# Stepwise mutation of an antibody Fv against a Bradyrhizobium DUF6894 domain-containing protein

Target, a DUF6894 domain-containing protein from Bradyrhizobium (possibly one domain of it): MSHFYFDIWDGEALVVDEEGLDLVSQRAAEVEAALSLADMARQLEPLASSDGLAVNVRDANGPVLRAIFVGKRVHSIN

Starting Fv: VH: QVQLVQSGAEVKKPGASVKVSCKAFGYTSTNHNIHWVRQAPGQGLEWVGWISFKSGETNYAQKFQGRVTMTRDTSISTAYMELSRLRSDDTAVYYCARTKNPSRYYNIWGQGTMVTVSS VL: DIQMTQSPSSVSASVGDRVTIACRASESVEIRLNWYQQRPGKAPQLLIYAADILQSGVPSRFSGSGSGTDFTLTINSLQPEDFATYYCQQDYSYLSTFGGGTKLEIK

Here is the predicted structure of the unmutated complex.
Amino acid sequence: MSHFYFDIWDGEALVVDEEGLDLVSQRAAEVEAALSLADMARQLEPLASSDGLAVNVRDANGPVLRAIFVGKRVHSIN
Amino acid sequence: QVQLVQSGAEVKKPGASVKVSCKAFGYTSTNHNIHWVRQAPGQGLEWVGWISFKSGETNYAQKFQGRVTMTRDTSISTAYMELSRLRSDDTAVYYCARTKNPSRYYNIWGQGTMVTVSS
Amino acid sequence: DIQMTQSPSSVSASVGDRVTIACRASESVEIRLNWYQQRPGKAPQLLIYAADILQSGVPSRFSGSGSGTDFTLTINSLQPEDFATYYCQQDYSYLSTFGGGTKLEIK
Repeated sequence: MSHFYFDIWDGEALVVDEEGLDLVSQRAAEVEAALSLADMARQLEPLASSDGLAVNVRDANGPVLRAIFVGKRVHSIN
Repeated sequence: QVQLVQSGAEVKKPGASVKVSCKAFGYTSTNHNIHWVRQAPGQGLEWVGWISFKSGETNYAQKFQGRVTMTRDTSISTAYMELSRLRSDDTAVYYCARTKNPSRYYNIWGQGTMVTVSS
Repeated sequence: DIQMTQSPSSVSASVGDRVTIACRASESVEIRLNWYQQRPGKAPQLLIYAADILQSGVPSRFSGSGSGTDFTLTINSLQPEDFATYYCQQDYSYLSTFGGGTKLEIK
């Protein structure tokens, strides 16, 4: 059982997660990051930042993983 | 520790309006949504709508379009749901629940507010 | 709207039993399926999200499975405190919807 923080880059701003979530495993954090990124990508508009979208996951020991989505043209491949 | 506390029970006559409040404790971030879910006696859960605490953007279930208004006051960490032109089948417990971005599940619920509509 | 169908609507079981509750979505919700427990007179509480991930503090006798349209909640070794109503909920759409509920009665 660990506490994870999800900082979100939405293409315009970085939203720092000060509250966090209690999750049973790192797999749970990976799933949460992936689902969040997918949601943001489905709502992506043409004016979205060229920096793409990101979810930065941290715990008490620092960075754990980073999930990235880079533009629609990049994501048209498998 | 995050907690949602709702206003007290209401008894209303048909045709009236009701406004239920949902006050948040234990956090100051506006990066979340407040959902409203109701439950008529002996019935299941019915989603009413949600409001973004950050932007004030709202989305309502079609059944409630035109009768429900959701608002929030970020200065007192409070969300509101107002339901107008009440009828007896609006009798229910009304819950507020929070989603914390990035998640979309309801891990924090208010205690519920009973709204009774009777002549 | 995505319709969620739960079965059975009620089930009666004894302490120690294994109980399985089904939830079907009218279209794929991928893994965006959550389970809630509601004890009488109480607000619902999250049990499982993303189809199979237990919420913090939920006993390991609870498990979820499925993807797409067909999902199950399983309770192994039923306990007296598990007497409650269980709801599935999809959060794939921003227009969230709940299943009709399954009332679990302890014999």

Binder residues carry the prefix H: (heavy chain) or L: (light chain), target residues carry none, and numbering is sequential along each chain. All structures and binding effects described here were inferred by computation, not observed in experiments.

The site comprised an acidic loop (D17, E19, G20), nearby hydrophobic strand residues (F6, L21, L23) and a helical face from R27 to Q43. In the starting model, CDR-H3 formed salt bridges to D17, E19 and D39. The light chain lay along the helix, covering A28, V31 and L35 and pairing with R27 and D39. Each step was made from, and compared with, the current lead, initially the starting Fv.

## 1. H:K100L and L:I31V

With H:K100L in CDR-H3 and L:I31V in CDR-L1, predicted binding was reduced. H:K100 had formed a salt bridge with D17 while lying against E19, G20 and L21, and L:I31 had rested on L35. The variant could not be placed reliably on the target. Leucine cannot pair with a carboxylate and valine has less reach than isoleucine, so either mutation may have contributed.

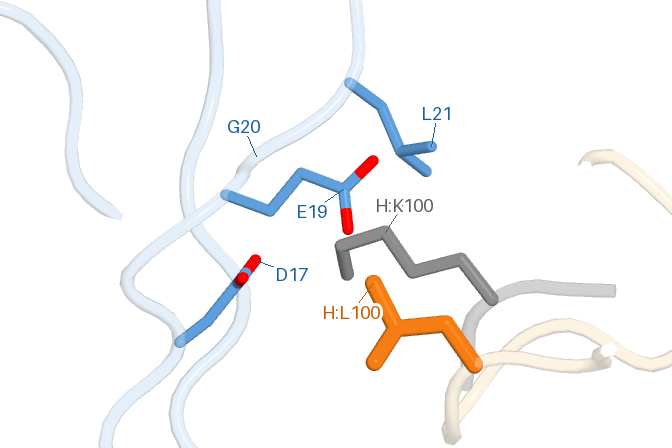
H:K100L beside D17, E19, G20 and L21, with the old side chain in gray, the new one in orange and target residues in blue. Only one of the repeated predictions is pictured each time, with dashes for its possible hydrogen bonds; the text goes by what most predictions agree on, which may be fewer bonds.

## 2. L:V29I and L:Y94D

Combining L:V29I in CDR-L1 with L:Y94D in CDR-L3 left predicted binding unchanged, and neither was kept. Neither original residue had a stable target contact. L:I29 gained none and L:D94 only grazed Q43, suggesting that both positions were peripheral.

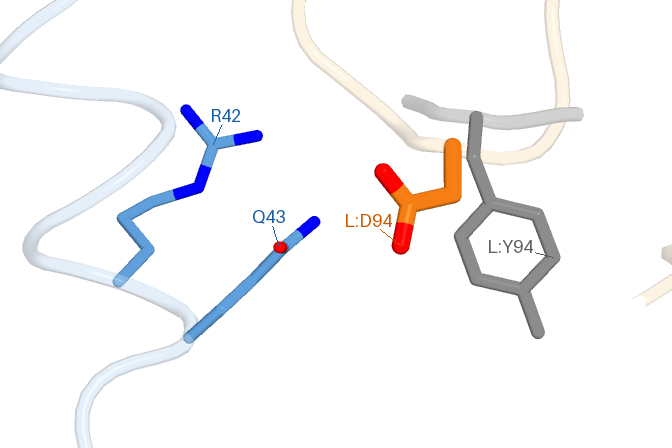
L:Y94D with target residues R42 and Q43.

## 3. H:N31S and H:K100Y

The modelled interaction stayed about as strong with H:N31S in CDR-H1 and H:K100Y, so the current lead stood. H:N31 had brushed V15, whereas serine did not. H:Y100 replaced the D17 salt bridge with a hydrogen bond, kept the packing from E19 to L21 and bonded to the G20 backbone. Nearby, H:S103 and H:Y105 made side-chain hydrogen bonds to E32, while H:S103 lost its backbone bond and H:P102 left F6 and E32. A neutral donor appeared acceptable opposite D17.

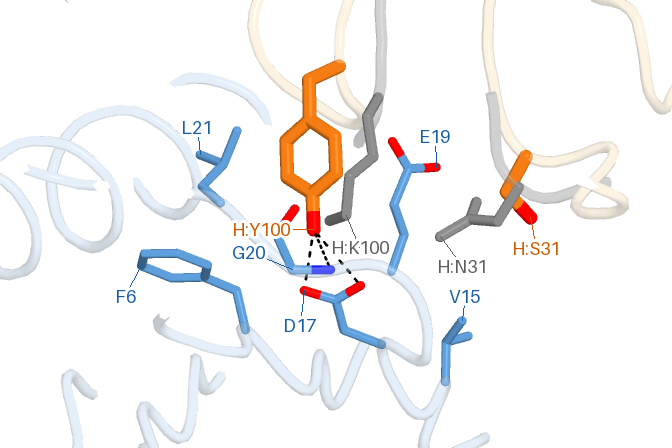
H:K100Y and H:N31S with target residues F6, V15, D17, E19, G20 and L21.

## 4. H:K100H and H:Y106F

The CDR-H3 mutations H:K100H and H:Y106F made no clear difference to predicted binding and were not adopted. Histidine hydrogen-bonded to D17 and lay against E19 and L21, again suggesting that a polar ring could stand in for lysine. Neither aromatic residue at H:106 engaged the target.

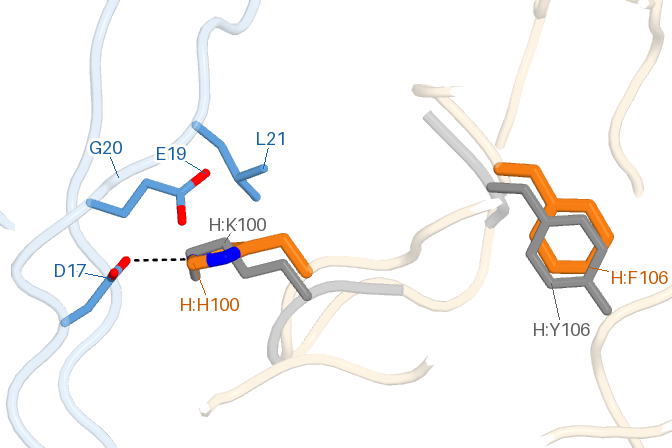
H:K100H and H:Y106F with target residues D17, E19, G20 and L21.

## 5. L:R32M and L:S56D

Predicted binding was weaker after L:R32M in CDR-L1 and L:S56D in CDR-L2. Despite the nearby positive charge of R42, L:R32 had formed a salt bridge with D39, and it had both packed against L35 and bonded to its backbone. L:S56 had touched M1. No dependable pose emerged for the variant. Methionine offers neither charge nor a hydrogen-bond donor, a plausible cause, although L:S56D could not be excluded.

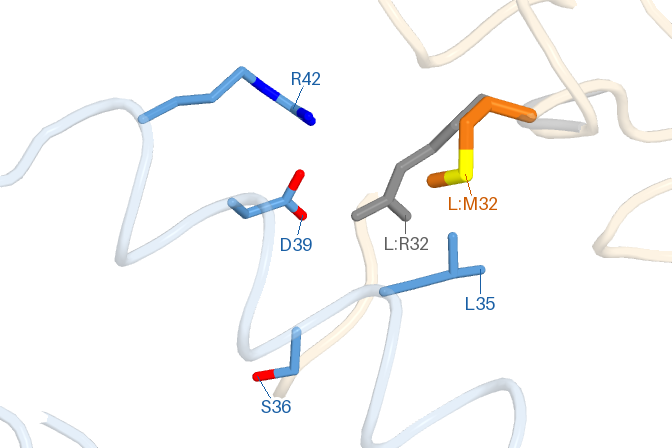
L:R32M, overlaid on the earlier design's pose, with L35, S36, D39 and R42.

## 6. H:K100D and L:R32Y

Introducing H:K100D with L:R32Y weakened the modelled interaction. The binding geometry became uncertain, so new contacts could not be assigned. The mutations removed cations that had paired with D17 and D39, and an aspartate facing D17 and E19 would probably be repelled.

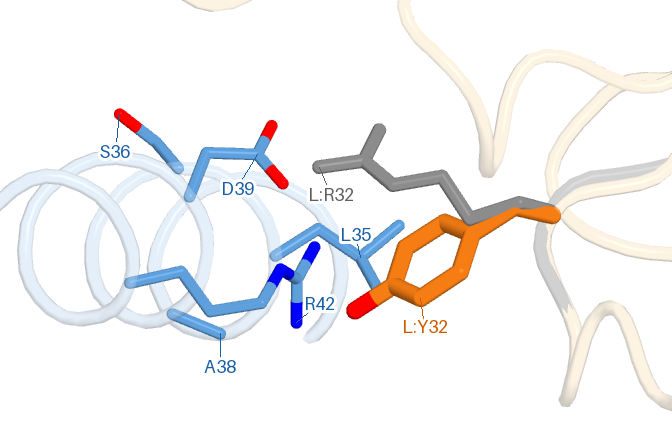
L:R32Y, superimposed on the earlier design's pose, with L35, S36, A38, D39 and R42.

## 7. L:I31W and L:R32Y

The adjacent CDR-L1 mutations L:I31W and L:R32Y reduced predicted binding. Both original residues had lain against L35, and the variant had no well-defined placement. The large rings may have crowded the helix, and tyrosine could not replace the arginine's charge opposite D39.

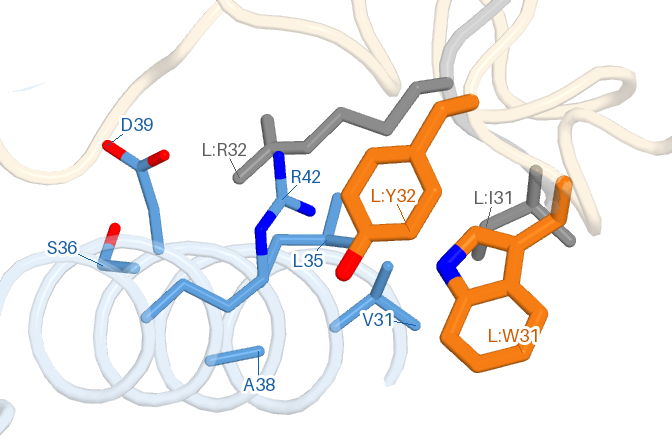
L:R32Y and L:I31W with target residues V31, L35, S36, A38, D39 and R42.

## 8. H:N101G and H:Y106F

Predicted binding was unchanged by H:N101G and H:Y106F in CDR-H3, and the starting Fv remained the current lead. Neither position held a target contact before or after. The neighbouring H:Y105 gained a hydrogen bond to E32, without evident benefit.

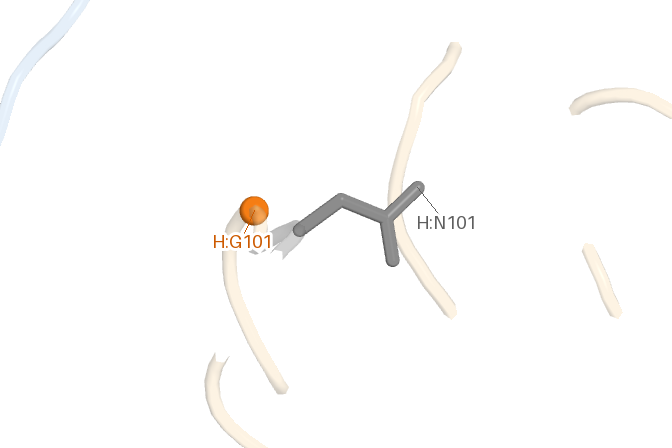
H:N101G, with no target residue near enough to be drawn.

## 9. L:Y92L and L:L95P

With L:Y92L and L:L95P in CDR-L3, predicted binding improved, and the variant became the current lead. The direct contacts did not explain this: L:92 only skimmed R42 and L:95 stayed off the target, both before and after. Elsewhere, L:E30 gained a salt bridge to R42, and the contacts of H:P102, H:S103 and H:Y105 rearranged as in step 3. Proline restricts the backbone and may have repositioned adjoining loops, but its effect was not isolated.

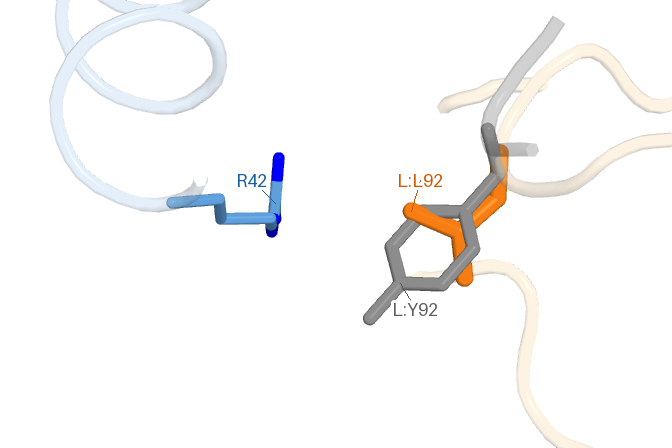
L:Y92L with target residue R42.

## 10. H:Y27A and L:L54E

H:Y27A in CDR-H1 and L:L54E in CDR-L2 left the modelled interaction much as it was, and were set aside. Alanine lost the tyrosine's marginal contact with E19, while glutamate, like leucine, scarcely reached V24. Neither side chain seemed to contribute much in this background.

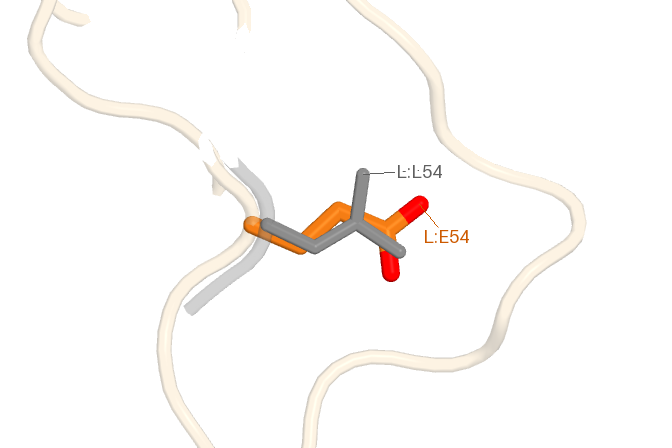
L:L54E, with no target residue close enough to appear.

## 11. H:S103V and L:Y49F

Predicted binding became much stronger with H:S103V in CDR-H3 and L:Y49F in the framework, and both were carried forward. H:V103 packed against E32 where serine had hydrogen-bonded to it. L:Y49 had only grazed L23, A28 and E32, whereas phenylalanine settled onto L23. H:P102 regained F6, although hydrogen bonds from H:Y105 to E32 and from L:R32 to the L35 backbone were lost. Each mutation removed a hydroxyl, which probably suited the partly hydrophobic surface between strand and helix.

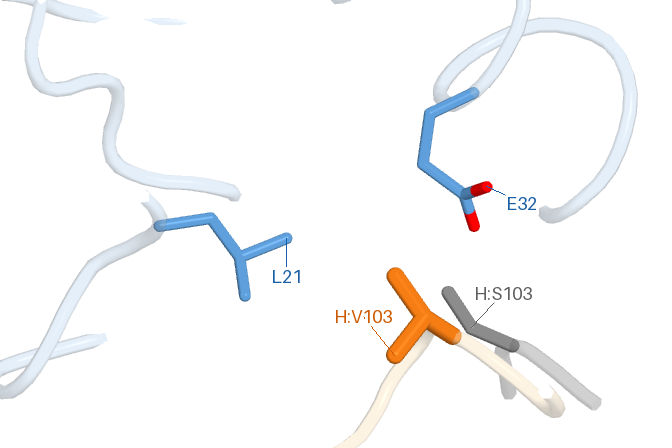
H:S103V with target residues L21 and E32.

## 12. H:K100H and H:N101G

Pairing H:K100H with H:N101G strengthened the modelled interaction, and both entered the current lead. Histidine exchanged the D17 salt bridge for a hydrogen bond and kept the packing from E19 to L21; H:101 still made no stable contact. H:Y27 now lay against E19, H:N31 against V15 and H:P102 against M40 instead of F6. H:V103 left E32, and L:I31 left L35.

Each mutation had been neutral alongside H:Y106F in the starting Fv. Glycine's flexibility may have helped seat the histidine, or the intervening mutations may have changed what the loop preferred.

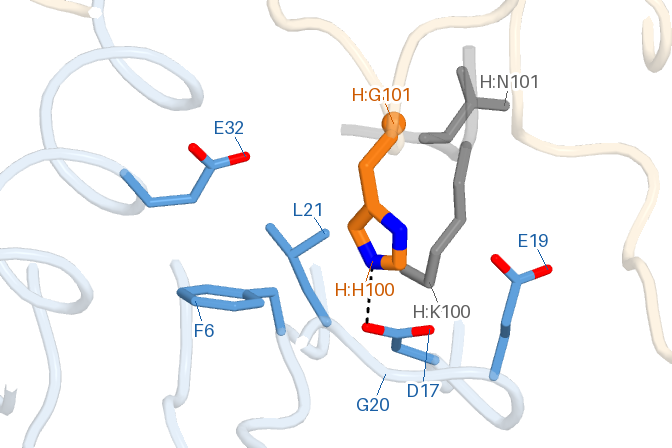
H:K100H and H:N101G with target residues F6, D17, E19, G20, L21 and E32.

## 13. H:R98N and H:Y105L

The CDR-H3 mutations H:R98N and H:Y105L greatly reduced predicted binding. The short, neutral asparagine lost the arginine's salt bridge to E19. In the current lead, H:Y105 hydrogen-bonded to E32 and covered both E32 and L35; leucine kept only the E32 packing. Other contacts shifted, with H:V103 moving from L35 to L21 and E32. Losing polar partners for both glutamates was a likely cause, though the mutations' shares could not be separated.

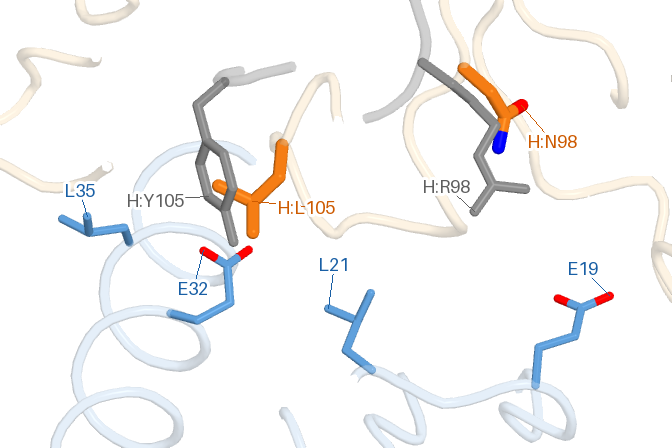
H:Y105L and H:R98N with target residues E19, L21, E32 and L35.

## 14. H:H100K and L:L92Y

After the reversions H:H100K and L:L92Y, the modelled interaction was far weaker. Lysine recovered the D17 salt bridge and bonded to the G20 backbone, and L:Y92 made a backbone hydrogen bond to R42. However, packing was lost from H:100 to E19 and G20, from H:Y27 to E19, and from H:V103 and H:Y105 to L35. The added polar contacts apparently did not compensate for a looser fit.

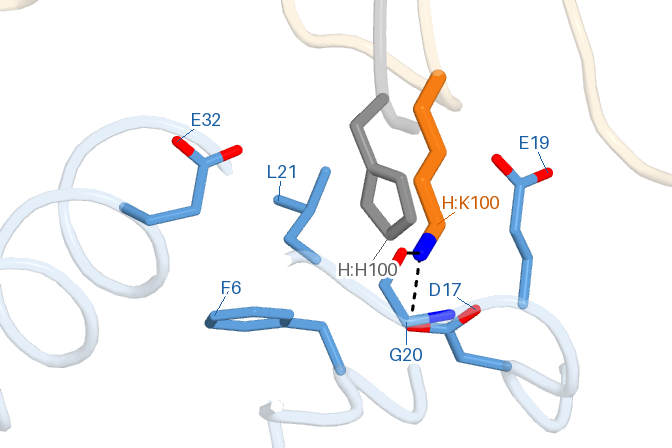
H:H100K with target residues F6, D17, E19, G20, L21 and E32.

## 15. H:F53M and L:F49Y

H:F53M in CDR-H2, together with the reversion L:F49Y, gave weaker predicted binding. Neither residue at H:53 engaged the target. Tyrosine at L:49 traded firm packing on L23 for glancing contacts with L23, A28, E32 and L35, and H:Y27 lost its packing on E19. The restored hydroxyl was the likelier cause, although H:F53M could have acted indirectly.

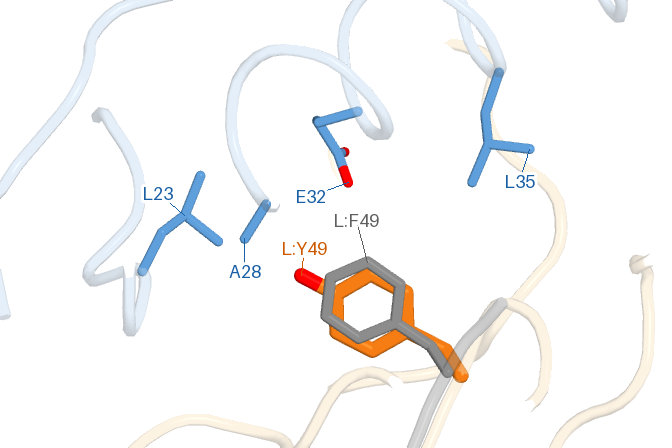
L:F49Y with target residues L23, A28, E32 and L35.

## 16. H:V103Y and H:Y105S

The modelled interaction got weaker with H:V103Y and H:Y105S in CDR-H3. Valine had sat against L35 and S36, whereas the larger tyrosine lay farther along the helix, on D39 and Q43, and hydrogen-bonded to Q43. H:S105 retained none of the contacts with E32 and L35, and packing on V15, G20 and M40 was lost elsewhere. Reaching Q43 seemed a poor exchange for covering the middle of the helix.

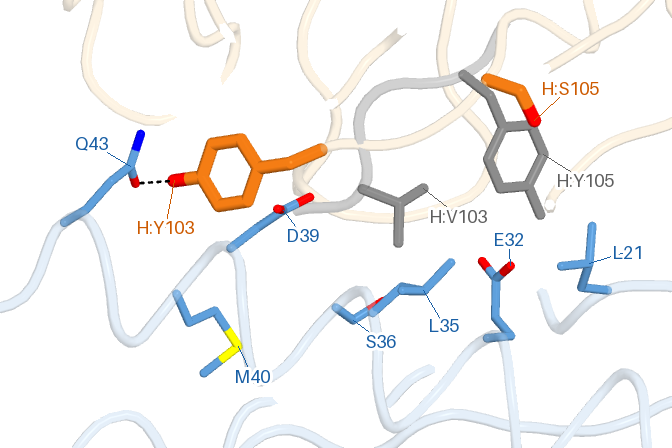
H:V103Y and H:Y105S with target residues including E32, L35, S36, D39 and Q43.

## 17. H:N31D and L:R32F

Predicted binding was sharply reduced by H:N31D in CDR-H1 and L:R32F in CDR-L1. H:N31 had rested on V15, and L:R32 had contacted L35 and paired with D39. As with every earlier replacement of L:R32, the complex could not be modelled with confidence. Phenylalanine cannot form the salt bridge, and the aspartate added a probably unfavorable charge near the acidic loop.

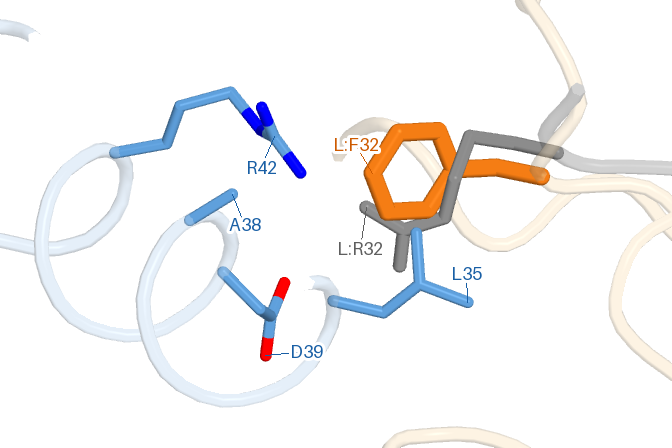
L:R32F with target residues L35, A38, D39 and R42.

## 18. H:H32N and L:F49Y

When H:H32N in CDR-H1 accompanied L:F49Y, predicted binding was much weaker. Tyrosine again gave up close packing on L23, supporting a preference for phenylalanine. Histidine and asparagine at H:32 both merely brushed E19, so the contacts did not explain why the loss exceeded that in step 15.

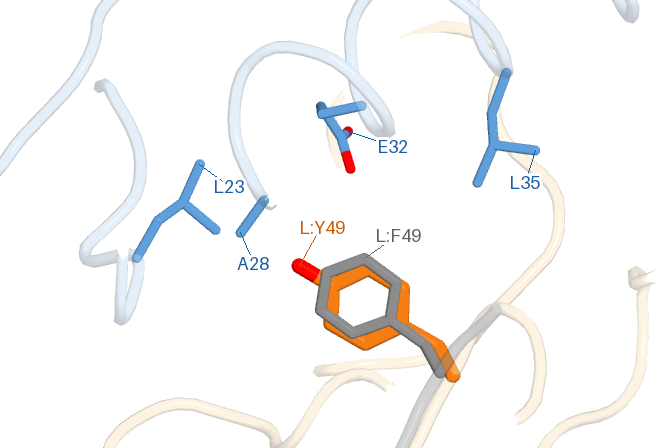
L:F49Y shown beside L23, A28, E32 and L35 of the target.

## Final design and target preferences

The best design overall came from step 12: VH: QVQLVQSGAEVKKPGASVKVSCKAFGYTSTNHNIHWVRQAPGQGLEWVGWISFKSGETNYAQKFQGRVTMTRDTSISTAYMELSRLRSDDTAVYYCARTHGPVRYYNIWGQGTMVTVSS VL: DIQMTQSPSSVSASVGDRVTIACRASESVEIRLNWYQQRPGKAPQLLIFAADILQSGVPSRFSGSGSGTDFTLTINSLQPEDFATYYCQQDLSYPSTFGGGTKLEIK

It carried H:K100H, H:N101G, H:S103V, L:Y49F, L:Y92L and L:L95P. Its predicted binding was far stronger than that of the starting Fv, and its interface was modelled with confidence.

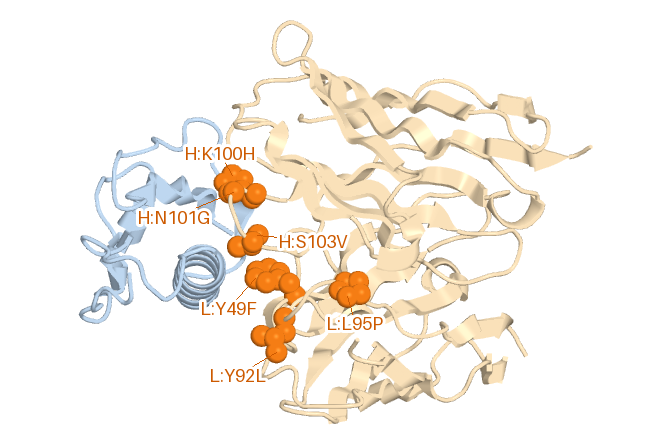
The whole final complex, with the target in pale blue, the binder in pale orange and side chains that differ from the start as orange spheres.

The predictions favored a binder that met the target's carboxylates with cations or hydrogen-bond donors: arginine at L:32 for D39, arginine at H:98 for E19 and tyrosine at H:105 for E32. At H:100, lysine, tyrosine and histidine could each bond to D17 while lying along the loop, and the best design combined histidine with H:G101. The salt bridges from H:R104 to D39 and L:D52 to R27, and the packing of L:I53 on A28 and V31, were also present but went untested.

Between these polar contacts, the models favored close nonpolar packing: phenylalanine at L:49 on L23, a compact valine at H:103 on L35 and S36, and the unvaried H:P102 against I8, S36 and M40. L:L92 and L:P95 appeared to help indirectly, as a pair.

Because mutations always came in pairs, preferences at single positions remained inferences. With that limit, the predictions argued against replacing L:R32, placing leucine or aspartate at H:100, restoring the hydroxyl at L:49, shortening H:R98 or H:Y105, or giving up packing on L35 and the acidic loop for extra hydrogen bonds.